# Mutating an Antibody Interface on a PTS IIB Component

Target, the PTS system glucose-like IIB component from Mannheimia (possibly one domain of it): MFFTKHQVKQGGATHPLTKKENSMSNSLTDKALVVIAALGGKENIVDVYSCITRLRVEVKNTQIVEWDKIKSVGALGVVTSGSVIQSIFGSEAEHYRDEIKRILNI

Starting antibody, heavy then light variable domain, each numbered sequentially along its own chain: VH: QVQLVESGGGLVKPGGSLRLSCAASGFTFESYPMTWIRQAPGQGLEWVSYITGNTGYPYYADSVKGRFTISRDNAKNSLFLQMNSLRVEDTAVYYCARYTFSKGSYVWGQGTTVTVSS VL: DIQMTQSPSSLSASVGDRVTITCRASQSIVFFLNWYQQKPGKAPKLLIYATDNLESGVPSRFSGSGSGTDFTLTISSLQPEDFATYYCQQGLFIYGTTFGQGTRLEIK

In silico complex, binder last:
């Protein structure tokens, strides 16, 4: 595990949400709520599924998606394929899929 | 240091139009969503409109949808609000605000006053 | 939209008092709750972001706490310059951002 002190990096971008994320790092529900909000909320979400390393969410409008907010909870990257937002969560992707579906009751 | 300077406010009759401008400096303008927030006399803060950075996608509060148009010129570090069909209830101080993703918060300009009165 | 309800609407207190202002969201905003101070004729000033992080230059007598739907701003020892109106703001959803109705803090 890589540990980095926030205030020792002069030019590095340690995201302020990274600090807050770490204090809440074990709460998948909180992180999933952030992802739902960043995807434009329940009304923008059409379908939720996953592949090996990616959470895949079909949305109605890709232009309202807040990619930096998704990265703030630990996504390594976010890419778009048509109307599908792919958030790279690694092995946690399936857990995000399940939790988002539970929260949205789908 | 971040600076946001609004202009274009004034007195206008109901049904009239005004165009607000906001000059931005001290940050990479095109990287940030920009927002208009207003405050009627003696009242609280009300979000009016938001426009995304590089994509320029606009969003509006229901109270202004169809009457107001937000736009930005990233080459000139400028944000605009075209206000048409103005109503007395649009009377407010209008703030230009930068949304900061990492905080979910705003950096504010000084405001420009719009008065809609017959 | 997420409704933000502040309590109290106004408050009178003396210099040196401990002051507490509360904010309730109509649904969970996780920790994305910000506090602003506004003085007459001036734009709002960010005090606290993400529940409990002090903005640079904000005195340490200001603190925030809470999670989910219930949040608190505390001023541990009120100073004369703290006379202002205070607003909470949900920062979870960028479009449709909502503010509390404000709490006017009067000295004495």
């Amino acid at each position: 595990m890589f540990f980095t002190k926030h205030q020792v990096k002069q030019g590095g971008a340690t995201h302020p949400l990274t600090k807050k994320e770490n204090s809440m790092s074990n709460s998948l529900t909180d992180k999933a709520l952030v992802v739902i909000a960043a995807l434009g909320g329940k009304e923008n979400i059409v379908d939720v599924y996953s592949c090996i390393t990616r959470l895949r969410v079909e949305v109605k409008n890709t232009q309202i998606v807040e990619w930096d907010k998704i990265k703030s909870v630990g996504a390594l990257g976010v890419v778009t394929s048509g109307s599908v937002i792919q958030s790279i969560f690694g092995s946690e992707a399936e857990h995000y899929r399940d939790e988002i579906k539970r929260i949205l009751n789908i | 240091q971040v600076q946001l300077v609004e202009s274009g406010g004034g007195l206008v009759k109901p049904g009239g139009s005004l165009r607000l401008s906001c000059a931005a400096s001290g940050f990479t303008f095109e990287s940030y969503p920009m927002t208009w927030i207003r405050q009627a006399p003696g009242q609280g803060l009300e979000w009016v409109s938001y426009i995304t950075g590089n994509t320029g996608y606009p969003y509006y509060a229901d109270s202004v949808k169809g009457r107001f148009t937000i736009s930005r010129d990233n080459a000139k570090n400028s944000l605009f609000l075209q206000m048409n069909s103005l109503r007395v209830e649009d009377t407010a101080v209008y703030y230009c605000a930068r949304y900061t993703f990492s905080k979910g918060s705003y950096v504010w300009g000084q405001g420009t006053t719009v008065t809609v009165s017959s | 939209d997420i409704q933000m309800t502040q309590s109290p609407s106004s408050l009178s207190a003396s210099v040196g008092d401990r002051v507490t202002i509360t904010c309730r969201a109509s649904q969970s905003i996780v920790f994305f709750l910000n506090w602003y101070q506004q003085k007459p004729g001036k734009a709002p000033k960010l005090l606290i972001y993400a529940t409990d992080n002090l903005e640079s230059g904000v005195p340490s007598r200001f603190s925030g706490s809470g999670s989910g739907t219930d949040f608190t701003l505390t001023i541990s020892s009120l100073q004369p310059e703290d006379f202002a109106t205070y607003y909470c703001q949900q920062g979870l959803f960028i479009y449709g951002t909502t503010f509390g109705q404000g709490t006017r803090l009067e000295i004495k």

The complexes described here are computer models, and each variant's effect on binding is a prediction scored from them, not a laboratory measurement.

## Heavy G104S + light D52S

Pairing heavy G104S with light D52S is predicted to be advantageous, and both mutations are carried forward. Light D52, in CDR-L2, begins with a salt bridge to target K20; the serine replaces it with a hydrogen bond to the same lysine. Heavy G104, in CDR-H3, has no lasting contact with the target, and S104 makes only slight contact with K69. Heavy Y99 loses its hydrogen bond to K69. These contacts do not explain the gain, since an ionic pair is given up for a neutral one. They do suggest that a full negative charge facing K20 is not essential.

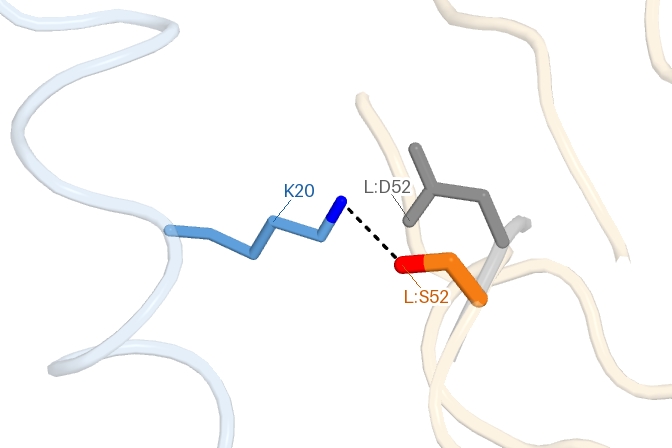
Close-up of light D52S, with the old side chain in gray, the new one in orange and target K20 in blue. Here and below, any dashes link polar atoms that lie close in one sampled model; the discussion ignores those that don't recur across predictions.

## Light Y95F + light G96K

With light Y95F and light G96K together, the variant is a better predicted binder than the incumbent, which it replaces. Both positions lie in CDR-L3. Y95 rests against target G40 and hydrogen-bonds to the backbone of G40 and G41; F95 gives up those bonds and sits against I64 instead. Neither G96 nor K96 holds a contact with the target. The antibody also shifts: heavy T52 now reaches Q63, heavy Y99 reaches E66, and the backbone of light G91 bonds to K69, while heavy Y57 loses N61 and heavy F101 loses D68 and K69. A plausible reason for the gain is that phenylalanine, lacking the hydroxyl, suits greasy I64, but the shift and the second mutation leave the credit shared.

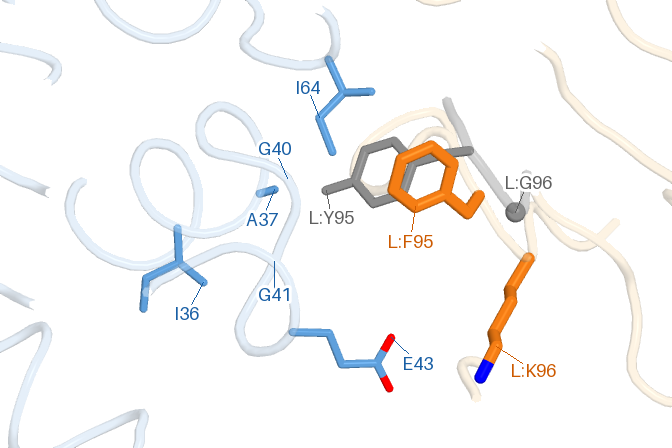
Close-up of light Y95F and light G96K, with target residues I36, A37, G40, G41, E43 and I64.

## Heavy K103A + light G91D

The combination of heavy K103A and light G91D is predicted to be strongly damaging, so the incumbent stays. In the incumbent, heavy K103 in CDR-H3 has no lasting target contact, whereas light G91 in CDR-L3 uses its backbone to hydrogen-bond with K69. The model finds no trustworthy placement for the variant, so its new contacts cannot be read. Aspartate adds bulk and charge where glycine has no side chain, which may disturb this close approach, although the pair was not separated.

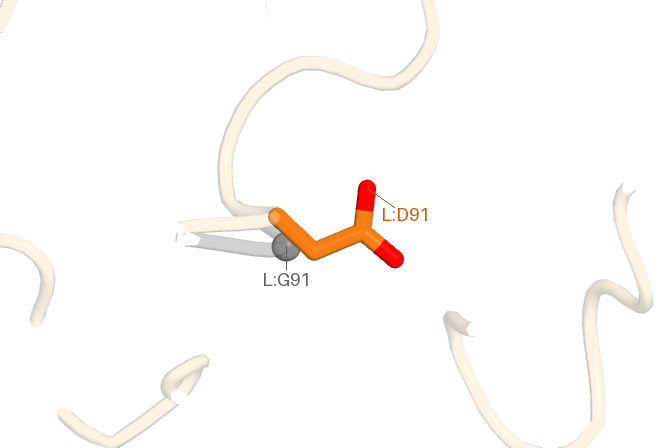
Close-up of light G91D, with no target residue close enough to be drawn.

## Heavy T52S + light L92V

Heavy T52S + light L92V is predicted to be highly deleterious, and neither mutation is kept. Light L92, in CDR-L3, lies against target L33, V34 and A37, and its backbone hydrogen-bonds to K69. Heavy T52, in CDR-H2, touches Q63. In the variant the antibody settles in a different place: S52 contacts and hydrogen-bonds with D47, while V92 has only a backbone-to-backbone bond with G82. Valine is smaller than leucine and may fill the greasy patch less well, but with two mutations and a new pose this remains a tentative reading.

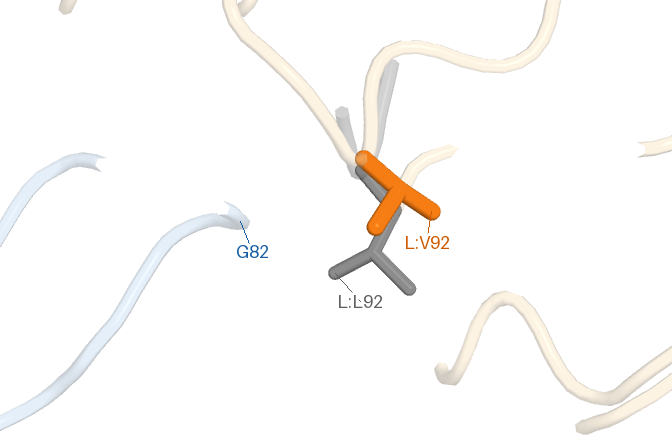
Close-up of light L92V, with the old binder laid onto the new pose and target residue G82.

## Heavy Y99D + light I94R

Heavy Y99D combined with light I94R makes a poorer predicted binder, and the incumbent is retained. Y99, in CDR-H3, rests against target E66 and hydrogen-bonds to it; D99 holds no contact. Light I94, in CDR-L3, also lies against E66, and R94 keeps that contact while adding a salt bridge. The pose shifts, light F95 gains G40, heavy F101 loses E66, and light L92 loses L33. The new salt bridge evidently does not make up for the other changes. One likely cost is that aspartate carries the same negative charge as E66.

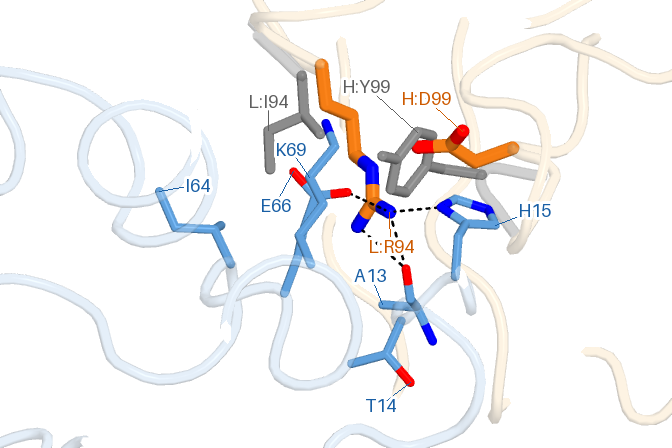
Close-up of light I94R and heavy Y99D, with target residues A13, T14, H15, I64, E66 and K69.

## Heavy Y59D + light F32Y

The variant joining heavy Y59D and light F32Y is predicted to be damaging, leaving the incumbent in place. Y59, in CDR-H2, sits against target I64, and D59 loses that contact. Light F32, in CDR-L1, touches L17, V34 and K69; Y32 keeps the last two but not L17. After a shift in pose, heavy T52 gains I64, light V30 gains L33 and light F93 gains G41, while light L92 loses L33. A charged aspartate is a poor match for a greasy isoleucine, which probably contributes, though the tyrosine's share is unknown.

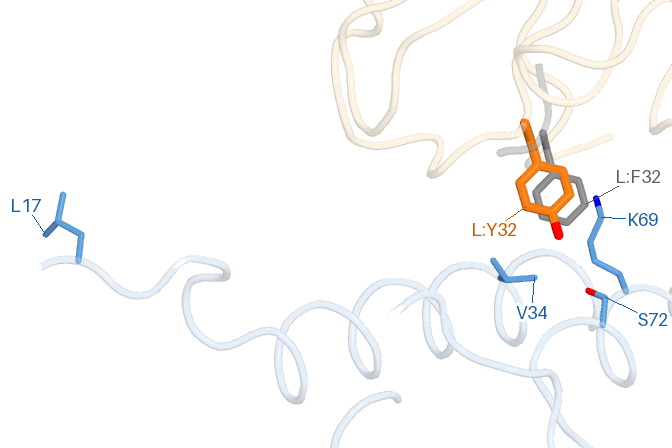
Close-up of light F32Y, with target residues L17, V34, K69 and S72.

## Heavy S102L + light T51E

Heavy S102L and light T51E, taken together, are predicted to be deleterious, and the incumbent carries on unchanged. S102, in CDR-H3, only grazes target A13, H15, L17 and D68, while L102 makes firmer contact with H15 and D68. Light T51, in CDR-L2, starts without a target contact, and E51 forms a salt bridge with K20. Both positions appear to gain something, so the contacts do not explain the loss. The lesson is that added contacts need not mean better predicted binding.

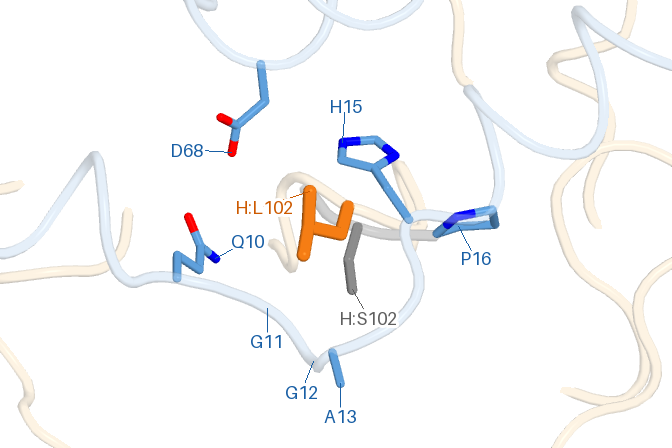
Close-up of heavy S102L, with target residues Q10, G11, G12, A13, H15, P16 and D68.

## Heavy Y99D + light F31I

Heavy Y99D, now paired with light F31I, is predicted to be severely damaging, and the incumbent holds. Y99 again starts with its contact and hydrogen bond to target E66, and light F31, in CDR-L1, lies against M24. The variant has no reliable modelled pose, so what replaces these contacts is unknown. Repulsion between D99 and E66 is again a reasonable suspect, but the loss of the F31 ring may matter as well.

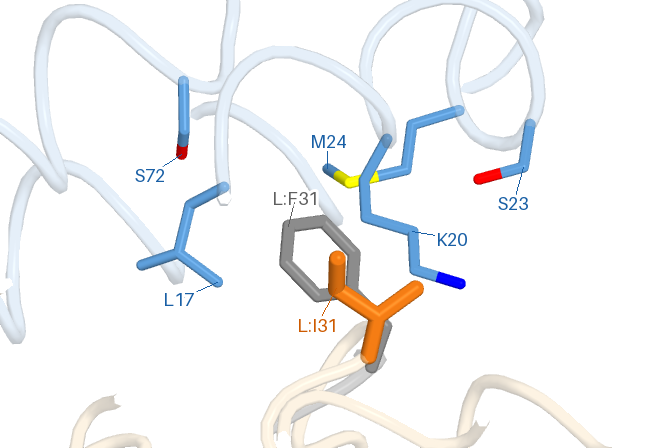
Close-up of light F31I, with the variant laid onto the earlier design's pose and target residues L17, K20, S23, M24 and S72.

## Heavy Y32W + heavy Y50Q

Heavy Y32W + heavy Y50Q is a poorer predicted binder than the incumbent, which remains the reference. Y32, in CDR-H1, rests against target G11 and G12, and its side chain hydrogen-bonds to the backbone of G12; W32 keeps none of this. Y50, in CDR-H2, makes only marginal contact with I64, and Q50 makes none. Heavy T55 gains a hydrogen bond to Q63, heavy S104 gains one to K69, and light F93 gains G41. Tryptophan is bulkier than tyrosine and may not fit beside the two glycines, a loss the new contacts do not offset.

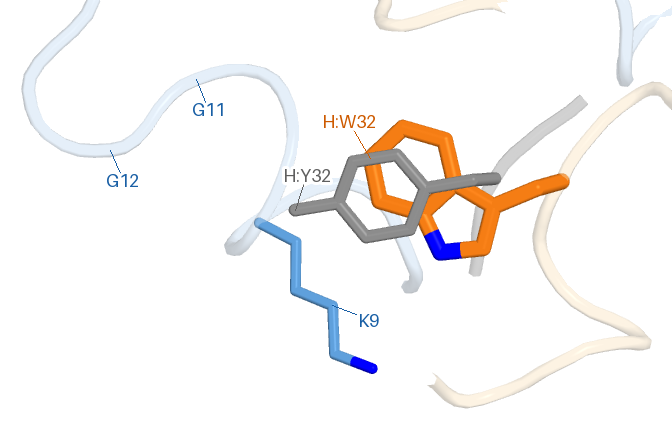
Close-up of heavy Y32W, with target residues K9, G11 and G12.

## Heavy Y32H + light F32S

Changing heavy Y32H and light F32S at once is predicted to be very damaging, and both are dropped. H32 on the heavy chain loses the contacts with target G11 and G12 and the bond to the G12 backbone. S32 on the light chain loses L17, V34 and K69. The pose shifts, with light V30 gaining L33 and light F93 gaining G41, while heavy F101 loses Q10 and light L92 loses L33. Serine is too small and polar to replace an aromatic ring against V34, a likely part of the cost.

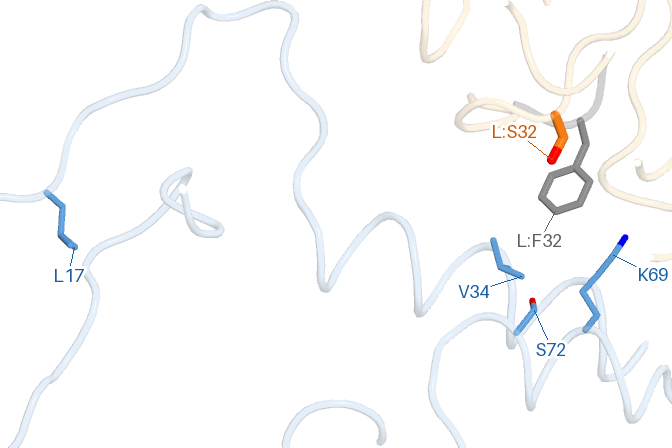
Close-up of light F32S, with target residues L17, V34, K69 and S72.

## Heavy S102Y + light F93Y

Heavy S102Y with light F93Y is predicted to be deleterious, so the incumbent is unchanged. Y102 contacts target H15 in place of the serine's faint touches, and light Y93, in CDR-L3, stays against A37 just as F93 does. Heavy S104 gains a hydrogen bond to K69 and light V30 gains L33, while light L92 loses L33. The contacts offer no clear reason for the poorer prediction.

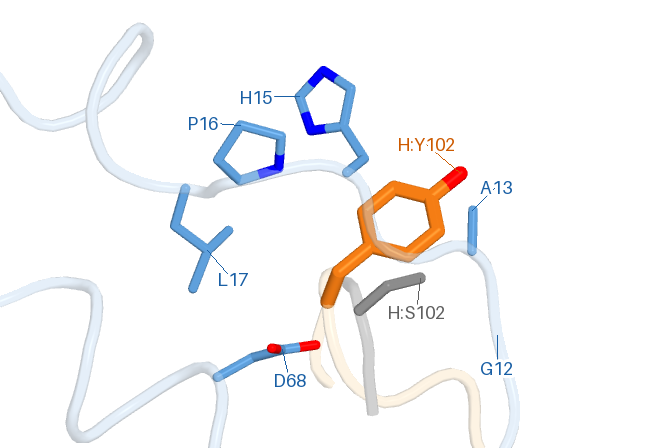
Close-up of heavy S102Y, with target residues G12, A13, H15, P16, L17 and D68.

## Light Y49I + light I94N

Light Y49I + light I94N is predicted to be damaging relative to the incumbent, which stays. Y49 is a framework residue without a lasting target contact, and I49 comes to rest against target P16. N94 still touches E66, as I94 does. The only recorded loss is light L92's contact with L33. That is too little to account for the result with confidence.

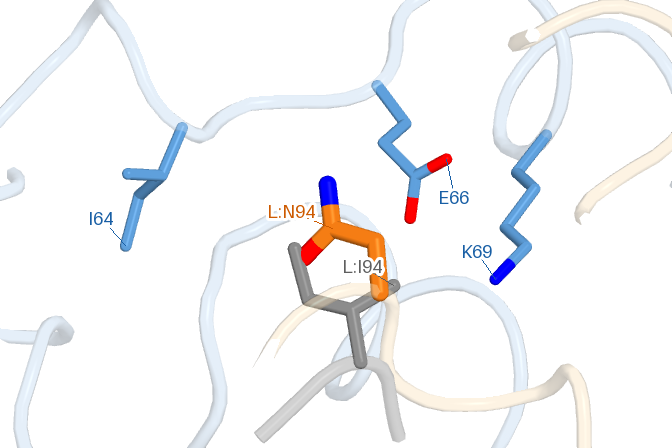
Close-up of light I94N, with target residues I64, E66 and K69.

## Heavy G53S + heavy F101R

The pair heavy G53S and heavy F101R is predicted to be beneficial, and this variant becomes the new incumbent. F101, in CDR-H3, lies against target Q10 and E66. R101 leaves both and uses its side chain to hydrogen-bond with the backbone of Q63. In CDR-H2, G53 has no lasting contact, S53 lightly touches Q63, and T55 loses its contact there. Arginine's polar side chain can form a hydrogen bond that phenylalanine's cannot, which may explain part of the gain; the contribution of G53S is not isolated.

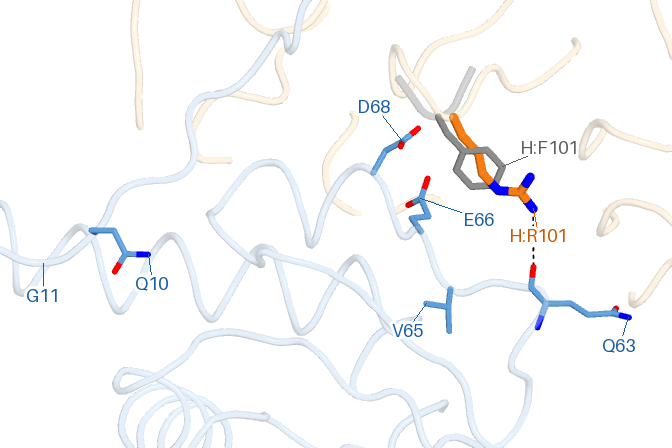
Close-up of heavy F101R, with target residues Q10, G11, Q63, V65, E66 and D68.

## Light F32T + light F95V

Combining light F32T with light F95V yields a poorer predicted binder, and the incumbent survives. F32 contacts target V34 and K69, and T32 contacts neither. F95 sits against I64, and V95 does not. Light L92 also loses L33. Both replacements are smaller than phenylalanine and lack its ring, so they probably leave greasy surface uncovered.

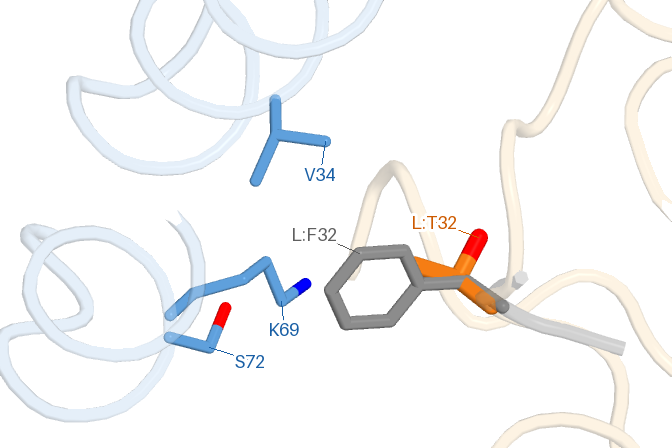
Close-up of light F32T, with target residues V34, K69 and S72.

## Heavy Y99W + light F32P

Heavy Y99W + light F32P is predicted to be profoundly damaging, and the incumbent is kept. Y99 begins with its contact and hydrogen bond to target E66, and light F32 with V34 and K69. The variant's pose cannot be modelled with confidence, so the fate of these contacts is unclear. Proline lacks an aromatic ring, a probable handicap at light position 32, but the tryptophan could be equally responsible.

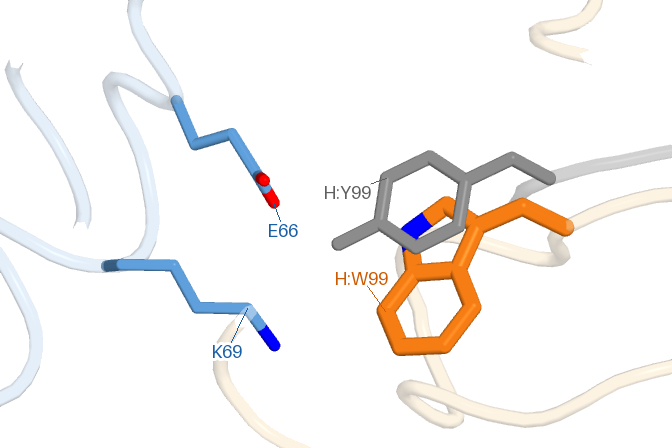
Close-up of heavy Y99W, with target residues E66 and K69.

## The final design

The best design overall carries heavy G53S, F101R and G104S with light D52S, Y95F and G96K. It is a far better predicted binder than the starting antibody, though confidence in its modelled interface is only moderate.

Final antibody, heavy then light variable domain: VH: QVQLVESGGGLVKPGGSLRLSCAASGFTFESYPMTWIRQAPGQGLEWVSYITSNTGYPYYADSVKGRFTISRDNAKNSLFLQMNSLRVEDTAVYYCARYTRSKSSYVWGQGTTVTVSS VL: DIQMTQSPSSLSASVGDRVTITCRASQSIVFFLNWYQQKPGKAPKLLIYATSNLESGVPSRFSGSGSGTDFTLTISSLQPEDFATYYCQQGLFIFKTTFGQGTRLEIK

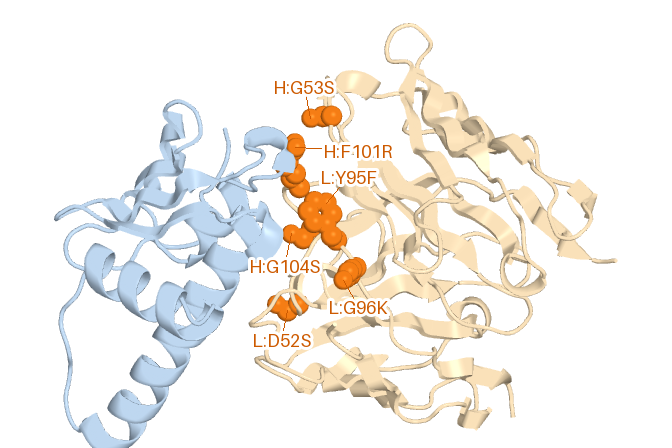
The whole final complex, with the target in pale blue, the binder in pale orange and the side chains that differ from the start as orange spheres.

## What this target wants from a binder

The predictions favor a greasy, aromatic-rich light chain. L92 covers target L33, V34 and A37, and its contact with L33 disappears in several of the poorer variants. Light position 32 favors phenylalanine against V34 and K69: tyrosine, serine, threonine and proline all appear in losing variants, though always beside another mutation. Phenylalanine at light 95 suits I64, and glycine at light 91 is best left alone, since its backbone bonds to K69.

On the heavy chain, the predictions favor tyrosine at 99, facing E66. Aspartate fails there with two different partners, and tryptophan fares badly in its one pairing. Tyrosine is also favored at 59 against I64, and at 32 beside G11 and G12. Arginine at 101, bonded to the Q63 backbone, belongs to a winning pair.

What to avoid, on this evidence, is acid near E66, small or polar replacements for the light-chain aromatics, and larger side chains at heavy 102, where leucine and tyrosine both appear in losing pairs. New salt bridges to K20 or E66 do not rescue the variants that gain them. Because every variant combines two mutations, these are preferences to test one at a time, not settled rules.